# Review of minibinder substitutions against a DUF507 domain-containing protein

The target was a DUF507 domain-containing protein from an Acidobacteriota bacterium.

Target sequence: MRPVVNGTGKRIEFLARAIVNRLEDRGLVEFRDAEAGIIVVAKALGENFAAVEAIEQEARQRLSDRATDHQIEEEMRRIASEKNFIL

Starting binder sequence: SEEFAELAREMARNADDPAKMREIFQRAFSLARREIESDPELDLDRLADDFVNIRALALLMLQEEYGEEAIGARRPERAKRRLLAQ

Predicted starting complex, target first:
Amino acid sequence: MRPVVNGTGKRIEFLARAIVNRLEDRGLVEFRDAEAGIIVVAKALGENFAAVEAIEQEARQRLSDRATDHQIEEEMRRIASEKNFIL
Amino acid sequence: SEEFAELAREMARNADDPAKMREIFQRAFSLARREIESDPELDLDRLADDFVNIRALALLMLQEEYGEEAIGARRPERAKRRLLAQ
């Protein structure tokens, strides 16, 4: 369940770049600085990943060290609901 | 994918509701995250196409949240007219 951190970061940047380039190429958004737009999208995506990691760490802190993956996932859903975050 | 297609339809129905569009935006990022986490060989170009297909409004909400000074982006008049016609 734990994401691959180094690969995930590069994949986030790739996806952000692909989105911004498509928005510009298709005439949907006019960027004064497309590179700044890529950084903004990548940051937003990364924040979503970081929020899930924080929720998982909180779930593990609430539960026994012997909790199953299913138990951890159930607790994560409860925490996300408390935070109004969509897992 | 069908999940992204549903988000795109919901975005179109709520084009004038910034709070709802921000929620849909969060859902789109969460959906993209789940796909990335579940498939290390995911075709990221296909995912980018799916994301853009929920309409530029999701990414224009990024502009509103982070401000024009951060990214200097705006929708062209043609895209605005298409969204308003829905």

All structures here were modeled, and every effect on binding is a prediction rather than a measurement.

## Candidate 1: R33S and I36W

Both substitutions fell in binder helix 2. Arg33 had hydrogen-bonded to target Asn48 and lain against Asn48, Phe49 and Val52, while binder Ile36 had touched target Phe49 and made a backbone hydrogen bond to target Arg11.

This candidate was expected to be a far weaker binder than the start, which remained the current lead. No reliable bound arrangement emerged. Serine may have been too short to cover the target helix, or tryptophan too bulky to fit beside it.

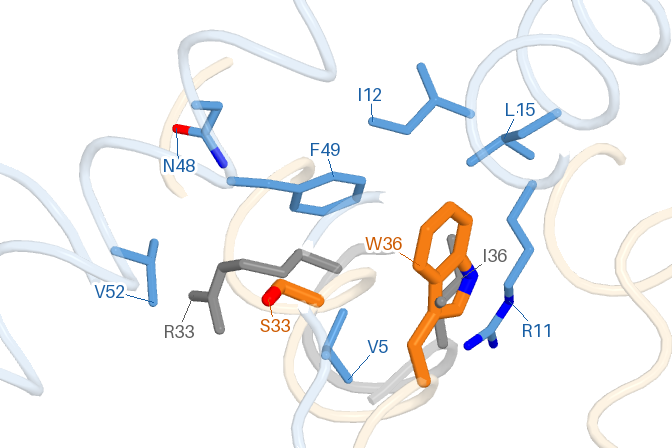
R33S and I36W near target Arg11, Asn48, Phe49 and Val52, with old side chains in gray, new ones in orange and target residues in blue. These views use one predicted model apiece and draw its polar contacts as dashes; some don't hold up in repeat predictions, and the text doesn't count them.

## Candidate 2: D45L and I71A

Binder Asp45, in helix 3, had rested on target Phe14 and formed a salt bridge with target Arg22. Ile71, in the binder loop after that helix, had touched target Ala36.

Predicted stability was essentially unchanged, and the pair was not kept. Leu45 lay against target Phe14 and Arg22, and Ala71 made backbone hydrogen bonds with target Arg32 and Asp33. These contacts may have offset the lost salt bridge and some lost packing along helix 3.

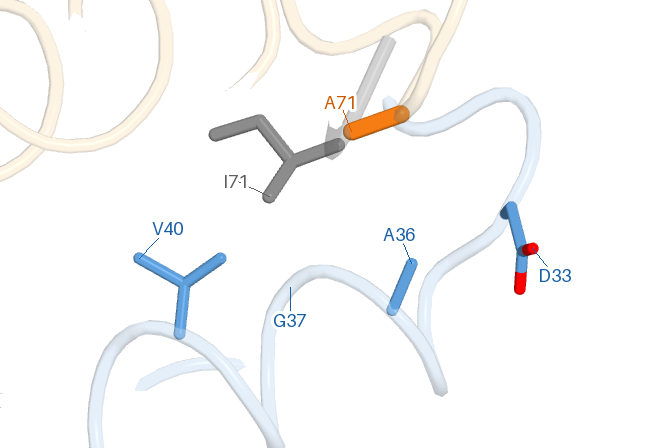
I71A beside target Asp33, Ala36, Gly37 and Val40.

## Candidate 3: S30D and R34V

In binder helix 2, Ser30 had hydrogen-bonded to target Asn48 and the backbone of Ile86. Binder Arg34 had lain along the target's last residue, Leu87, and bonded to its backbone.

The candidate was expected to bind about as well as the current lead and was set aside. Asp30 preserved both hydrogen bonds and reached target Phe85, whereas Val34 only grazed the target's tail. Binder Leu31 and Arg33 gained contacts with that tail, possibly compensating.

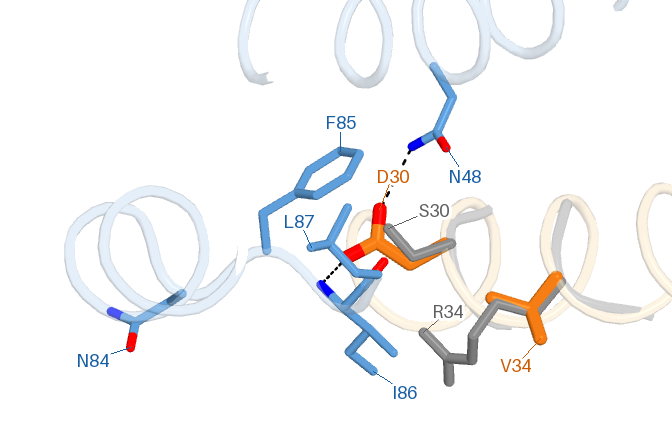
S30D and R34V with target Asn48, Phe85, Ile86 and Leu87.

## Candidate 4: F29L and R55F

Binder Phe29, in helix 2, had covered target Val41, Ala44, Leu45 and Asn48. Arg55, in binder helix 3, had made no lasting contact with the target.

Together the substitutions were predicted to stabilize the complex, and this candidate became the current lead. Leu29 gave up only Val41, while Phe55 settled against target Ile19, Val41, Ala44 and Leu45. Binder Phe25, Phe51 and Leu59 also gained contacts, though Val52 and Leu62 lost some.

The likely benefit was an aromatic ring spanning a nonpolar patch between two target helices, a surface poorly suited to charged arginine. The smaller leucine may have made room for it, but neither substitution was tested alone.

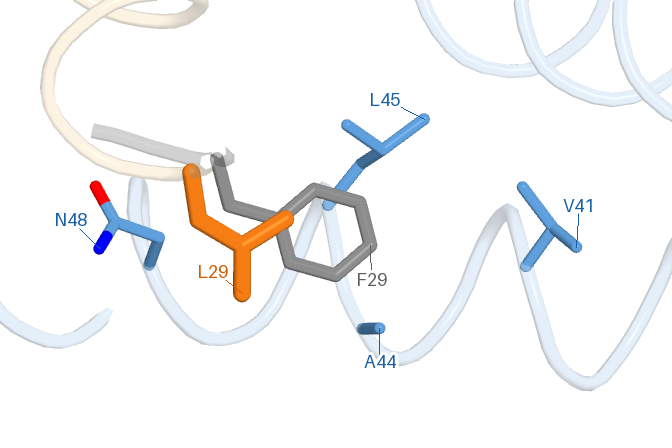
F29L facing target Val41, Ala44, Leu45 and Asn48.

## Candidate 5: L29Y and L42D

The binder's new Leu29 had contacted target Ala44, Leu45 and Asn48. Its Leu42, in the loop between helices 2 and 3, had only brushed target Arg11.

The pair was predicted to destabilize the complex severely and was dropped. Tyr29 no longer met target Asn48, Asp42 remained marginal, and binder Phe25, Ala48 and Phe51 each lost a nonpolar contact. A large ring with a polar tip may have crowded the patch shared with Phe55, although aspartate could also have unsettled the loop.

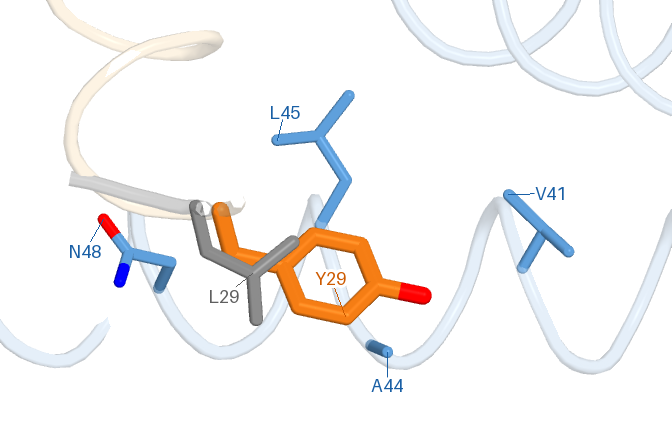
L29Y among target Val41, Ala44, Leu45 and Asn48.

## Candidate 6: S30D and R34V

This pair was tried again, now alongside Leu29 and Phe55. As before, binder Ser30 had bonded to target Asn48 and Ile86, and binder Arg34 to target Leu87.

This time a weaker binder was expected, so the current lead stood. Asp30 kept the Asn48 bond but lost the one to the Ile86 backbone, and Val34 had no consistent partner. The extra tail contacts gained in candidate 3 were not gained here, which may explain why the same pair was tolerated in only one background.

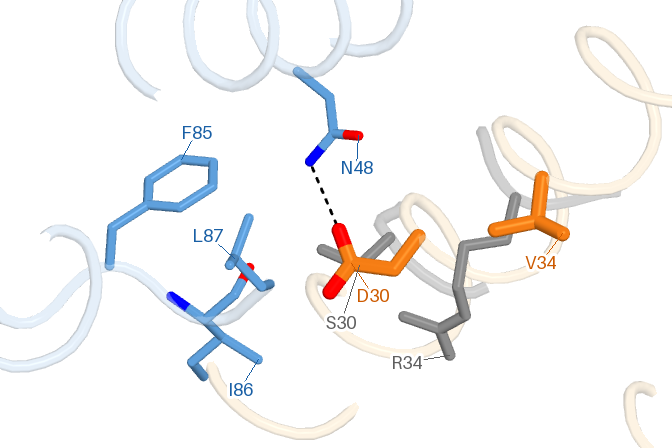
S30D and R34V beside target Asn48 and the tail from Phe85 to Leu87.

## Candidate 7: A58W

Ala58, in binder helix 3, had lacked any persistent target contact. Tryptophan there was predicted to neither stabilize nor destabilize the complex and was not retained. It reached target Val40 and Ala44, while binder Pro76 gained a contact with target Glu30 and binder Arg75 let go of it. Covering more of this target helix apparently offered little net benefit.

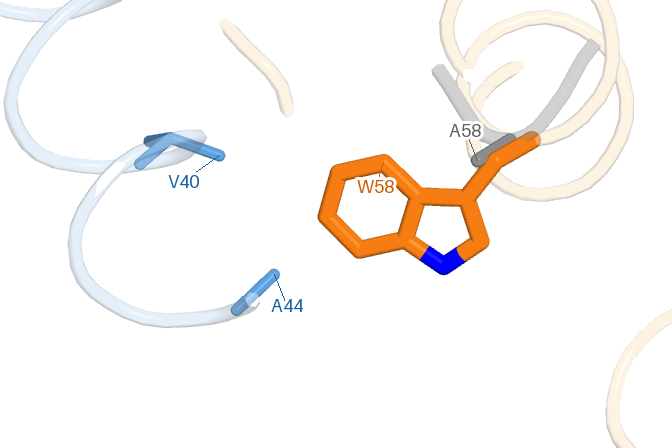
A58W opposite target Val40 and Ala44.

## Candidate 8: S30L and R33S

In the current lead, binder Ser30 and Arg33 had each hydrogen-bonded to target Asn48 and the Ile86 backbone, with the arginine also lying across target Phe49 and Val52.

A much weaker binder was expected, and both substitutions were discarded. Leu30 touched only target Leu87, while Ser33 retained the Asn48 bond and Phe49 contact. Neither bonded to Ile86. Leucine's side chain cannot hydrogen-bond and serine lacks arginine's reach, so the pair probably broke a polar network joining the target's helix and tail.

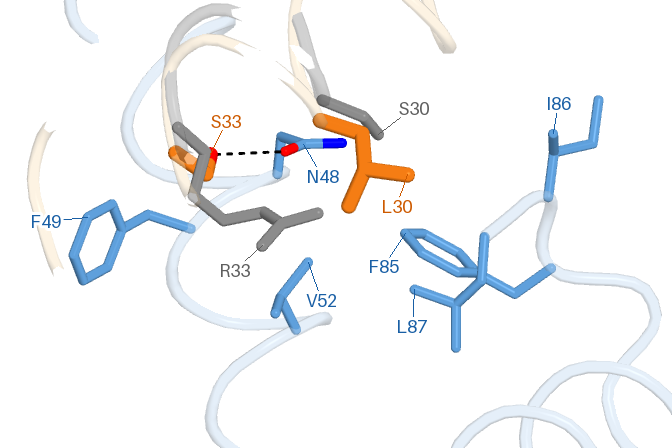
S30L and R33S with target Asn48, Phe49, Val52, Ile86 and Leu87.

## Candidate 9: L47I

Binder Leu47, in helix 3, had sat against target Leu15. Its isomer left predicted binding about level, and the current lead stayed. Ile47 held the same contact, suggesting that either branched shape suited the site. Farther along the binder, gains in helix 3 packing may have balanced losses at Gly72, Ala73 and Arg74.

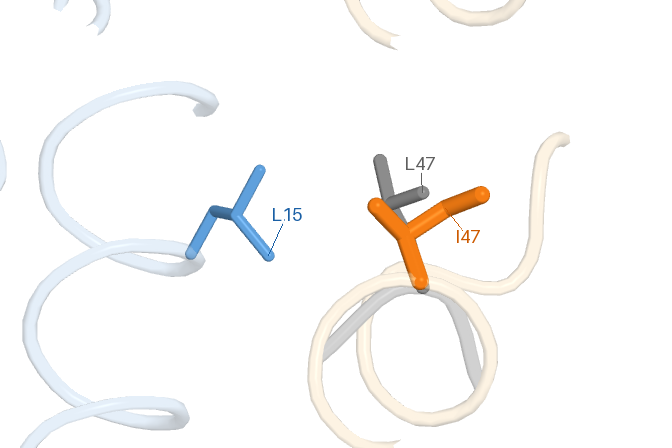
L47I next to target Leu15.

## Candidate 10: L42Y

Tyrosine replaced Leu42, the binder loop residue that had skimmed target Arg11. No appreciable change in stability was predicted, and leucine was retained. Tyr42 engaged Arg11 just as faintly, so the position probably lay too near the rim for a ring to help.

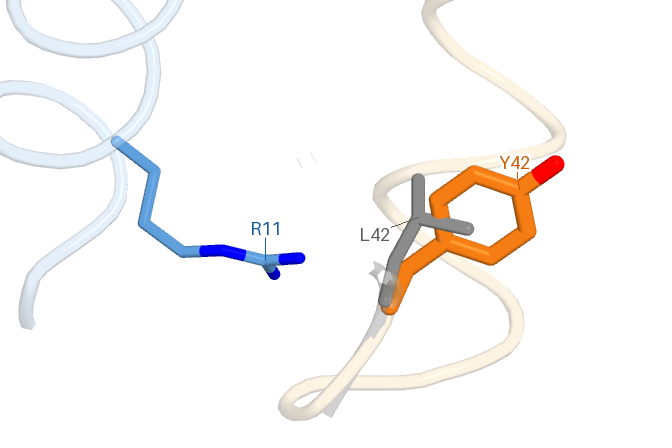
L42Y near target Arg11.

## Candidate 11: A79Y

Ala79, in binder helix 4, had touched target Leu28 and shared a backbone hydrogen bond with it. The candidate was expected to be neither a stronger nor a weaker binder and was not carried forward. Tyr79 still met Leu28 but without the hydrogen bond, a loss its larger surface may have made up for.

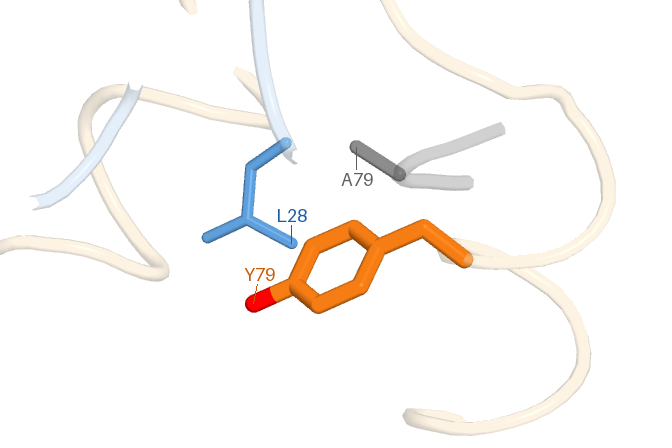
A79Y at target Leu28, with the previous binder superimposed on the new pose.

## Candidate 12: Q26V and L42Y

Both binder residues had been peripheral, with Gln26 of helix 2 just reaching target Asn48 and Leu42 just reaching target Arg11.

The combination was predicted to destabilize the complex and was rejected. Val26 remained in faint contact, and Tyr42 gained a backbone hydrogen bond to Arg11. Since L42Y alone had been neutral, Q26V was the likelier cause. The contacts did not explain the decline, but beta-branched valine generally suits a helix less well than glutamine.

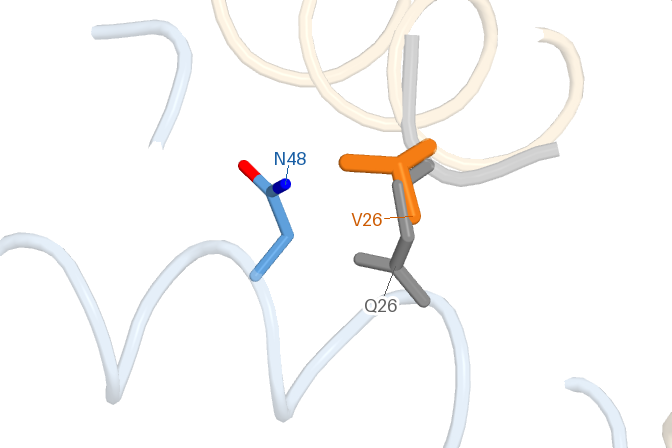
Q26V beside target Asn48.

## Candidate 13: R75V

Arg75, in the binder loop before helix 4, had lain against target Glu30 and formed a salt bridge with it.

With valine there, the candidate was expected to be a stronger binder, and it became the current lead. Val75 itself scarcely met target Leu28 and Val29. Elsewhere, binder Glu69 gained a salt bridge to target Arg32, and binder Arg74 no longer sat near that like charge. Binder Leu59 and Pro76 picked up target Val29 and Glu30, respectively.

Removing a positive charge may have let the loop settle more comfortably. However, several of these shifts had also appeared in neutral candidates, so no single contact accounted for the gain.

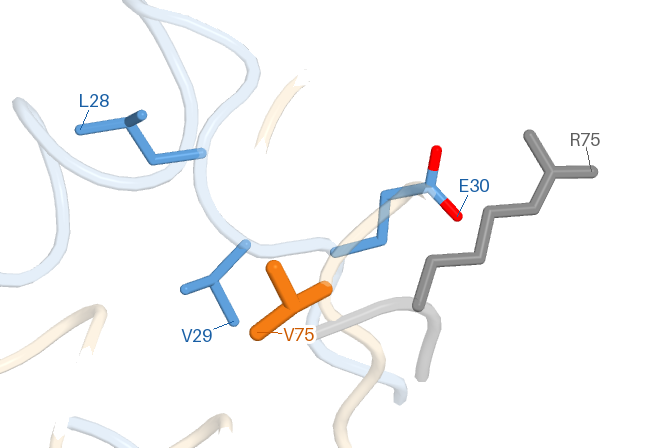
R75V alongside target Leu28, Val29 and Glu30.

## Candidate 14: D45E

Binder Asp45 had touched target Phe14 and held target Arg22 through a salt bridge and a backbone hydrogen bond. The longer acid made little difference to predicted stability and was not adopted. Glu45 reproduced all these contacts, presumably because the flexible arginine could accommodate either length.

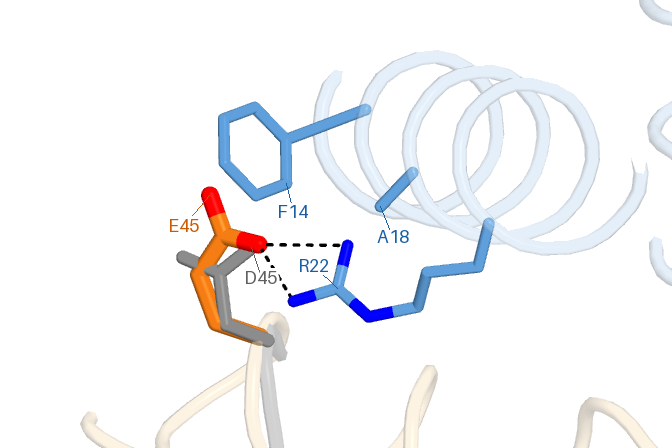
D45E with target Phe14, Ala18 and Arg22.

## Candidate 15: R27W

Arg27, in binder helix 2, had leaned on target Ile86. Expected binding with tryptophan was much the same, leaving the current lead in place. Trp27 touched the same residue and nothing new, suggesting that arginine's hydrocarbon stem already supplied enough nonpolar surface.

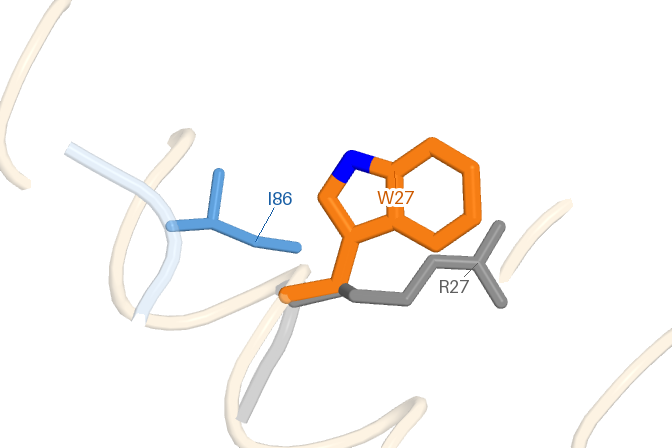
R27W against target Ile86.

## Candidate 16: Q26I and D49A

Binder Gln26 had made only glancing contact with target Asn48. Asp49, in binder helix 3, had formed salt bridges with target Arg22 and Arg26.

This candidate was expected to be a weaker binder and was not kept. Ile26 stayed peripheral, while Ala49 still touched Arg22 but lost both bridges. Neighboring binder residues Asp45 and Ala48 also shed contacts. Lost charge pairing was a plausible cause, though a beta-branched residue at position 26 may again have contributed.

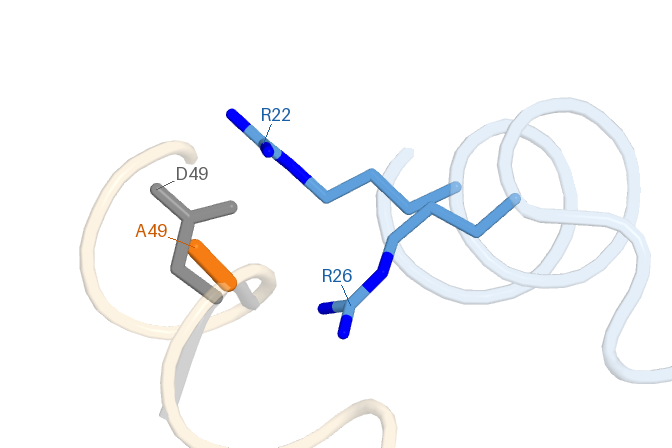
D49A facing target Arg22 and Arg26.

## Candidate 17: E69Q

Binder loop residue Glu69 had engaged target Arg32 through a backbone hydrogen bond and a salt bridge. The neutral amide was predicted to leave the complex about as stable, and glutamate stayed. Gln69 preserved the hydrogen bond but not the bridge, implying that this charge pair contributed little and was unlikely to explain the benefit of R75V.

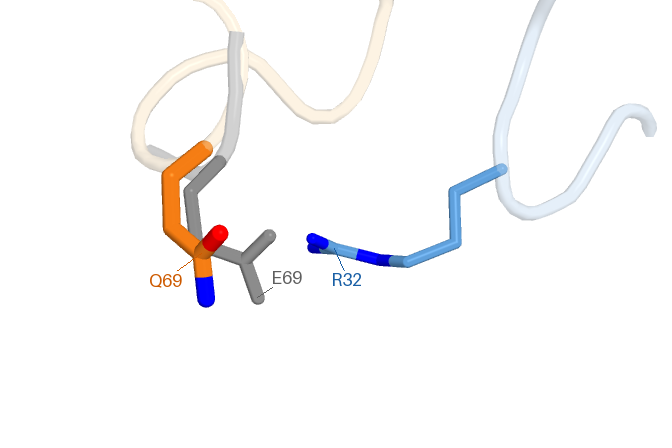
E69Q beside target Arg32.

## The design with F29L, R55F and R75V

Candidate 13 was the best of the series. Carrying F29L, R55F and R75V, it was expected to be a far stronger binder than the start, and its interface was modeled with confidence.

Final binder sequence: SEEFAELAREMARNADDPAKMREIFQRALSLARREIESDPELDLDRLADDFVNIFALALLMLQEEYGEEAIGARVPERAKRRLLAQ

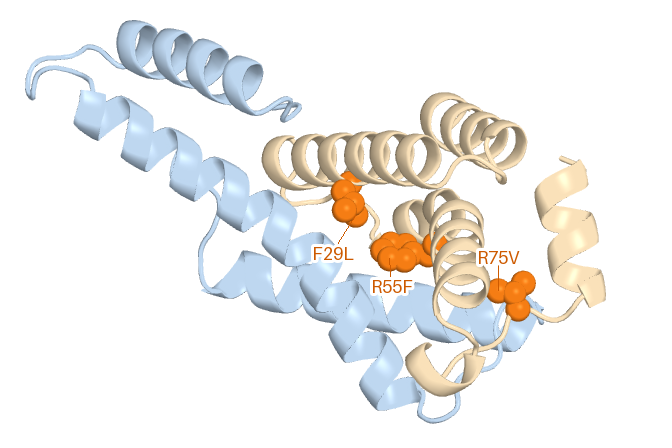
The whole final complex, with the target in pale blue, the binder in pale orange and the side chains changed by F29L, R55F and R75V as orange spheres.

## What the predictions favored against this target

The predictions favored nonpolar coverage of target Ile19, Val41, Ala44 and Leu45, supplied by binder Leu29 and Phe55 as a pair and supported by Phe51. Beside that core, they favored hydrogen-bond donors at binder positions 30, 33 and 34, where a small serine and two long arginines engaged target Asn48 and the backbone of the target's tail.

Target Arg22 and Arg26 were matched by binder acids at 45 and 49, although position 45 appeared tolerant of leucine as well as glutamate. The target loop from Glu30 to Arg32 was held partly through backbone hydrogen bonds from binder Glu69, Gly72 and Arg74. Salt bridges from binder positions 69 and 75 seemed dispensable, and valine was preferred to arginine at 75.

The largest predicted losses came with R33S plus either I36W or S30L, and with L29Y plus L42D. Candidates with beta-branched residues at 26, alanine at 49, or S30D and R34V on the Leu29 and Phe55 background were also disfavored. All were double substitutions, so blame on any one residue remained an inference. Adding large aromatics at binder positions 27, 42, 58 or 79 brought no predicted gain.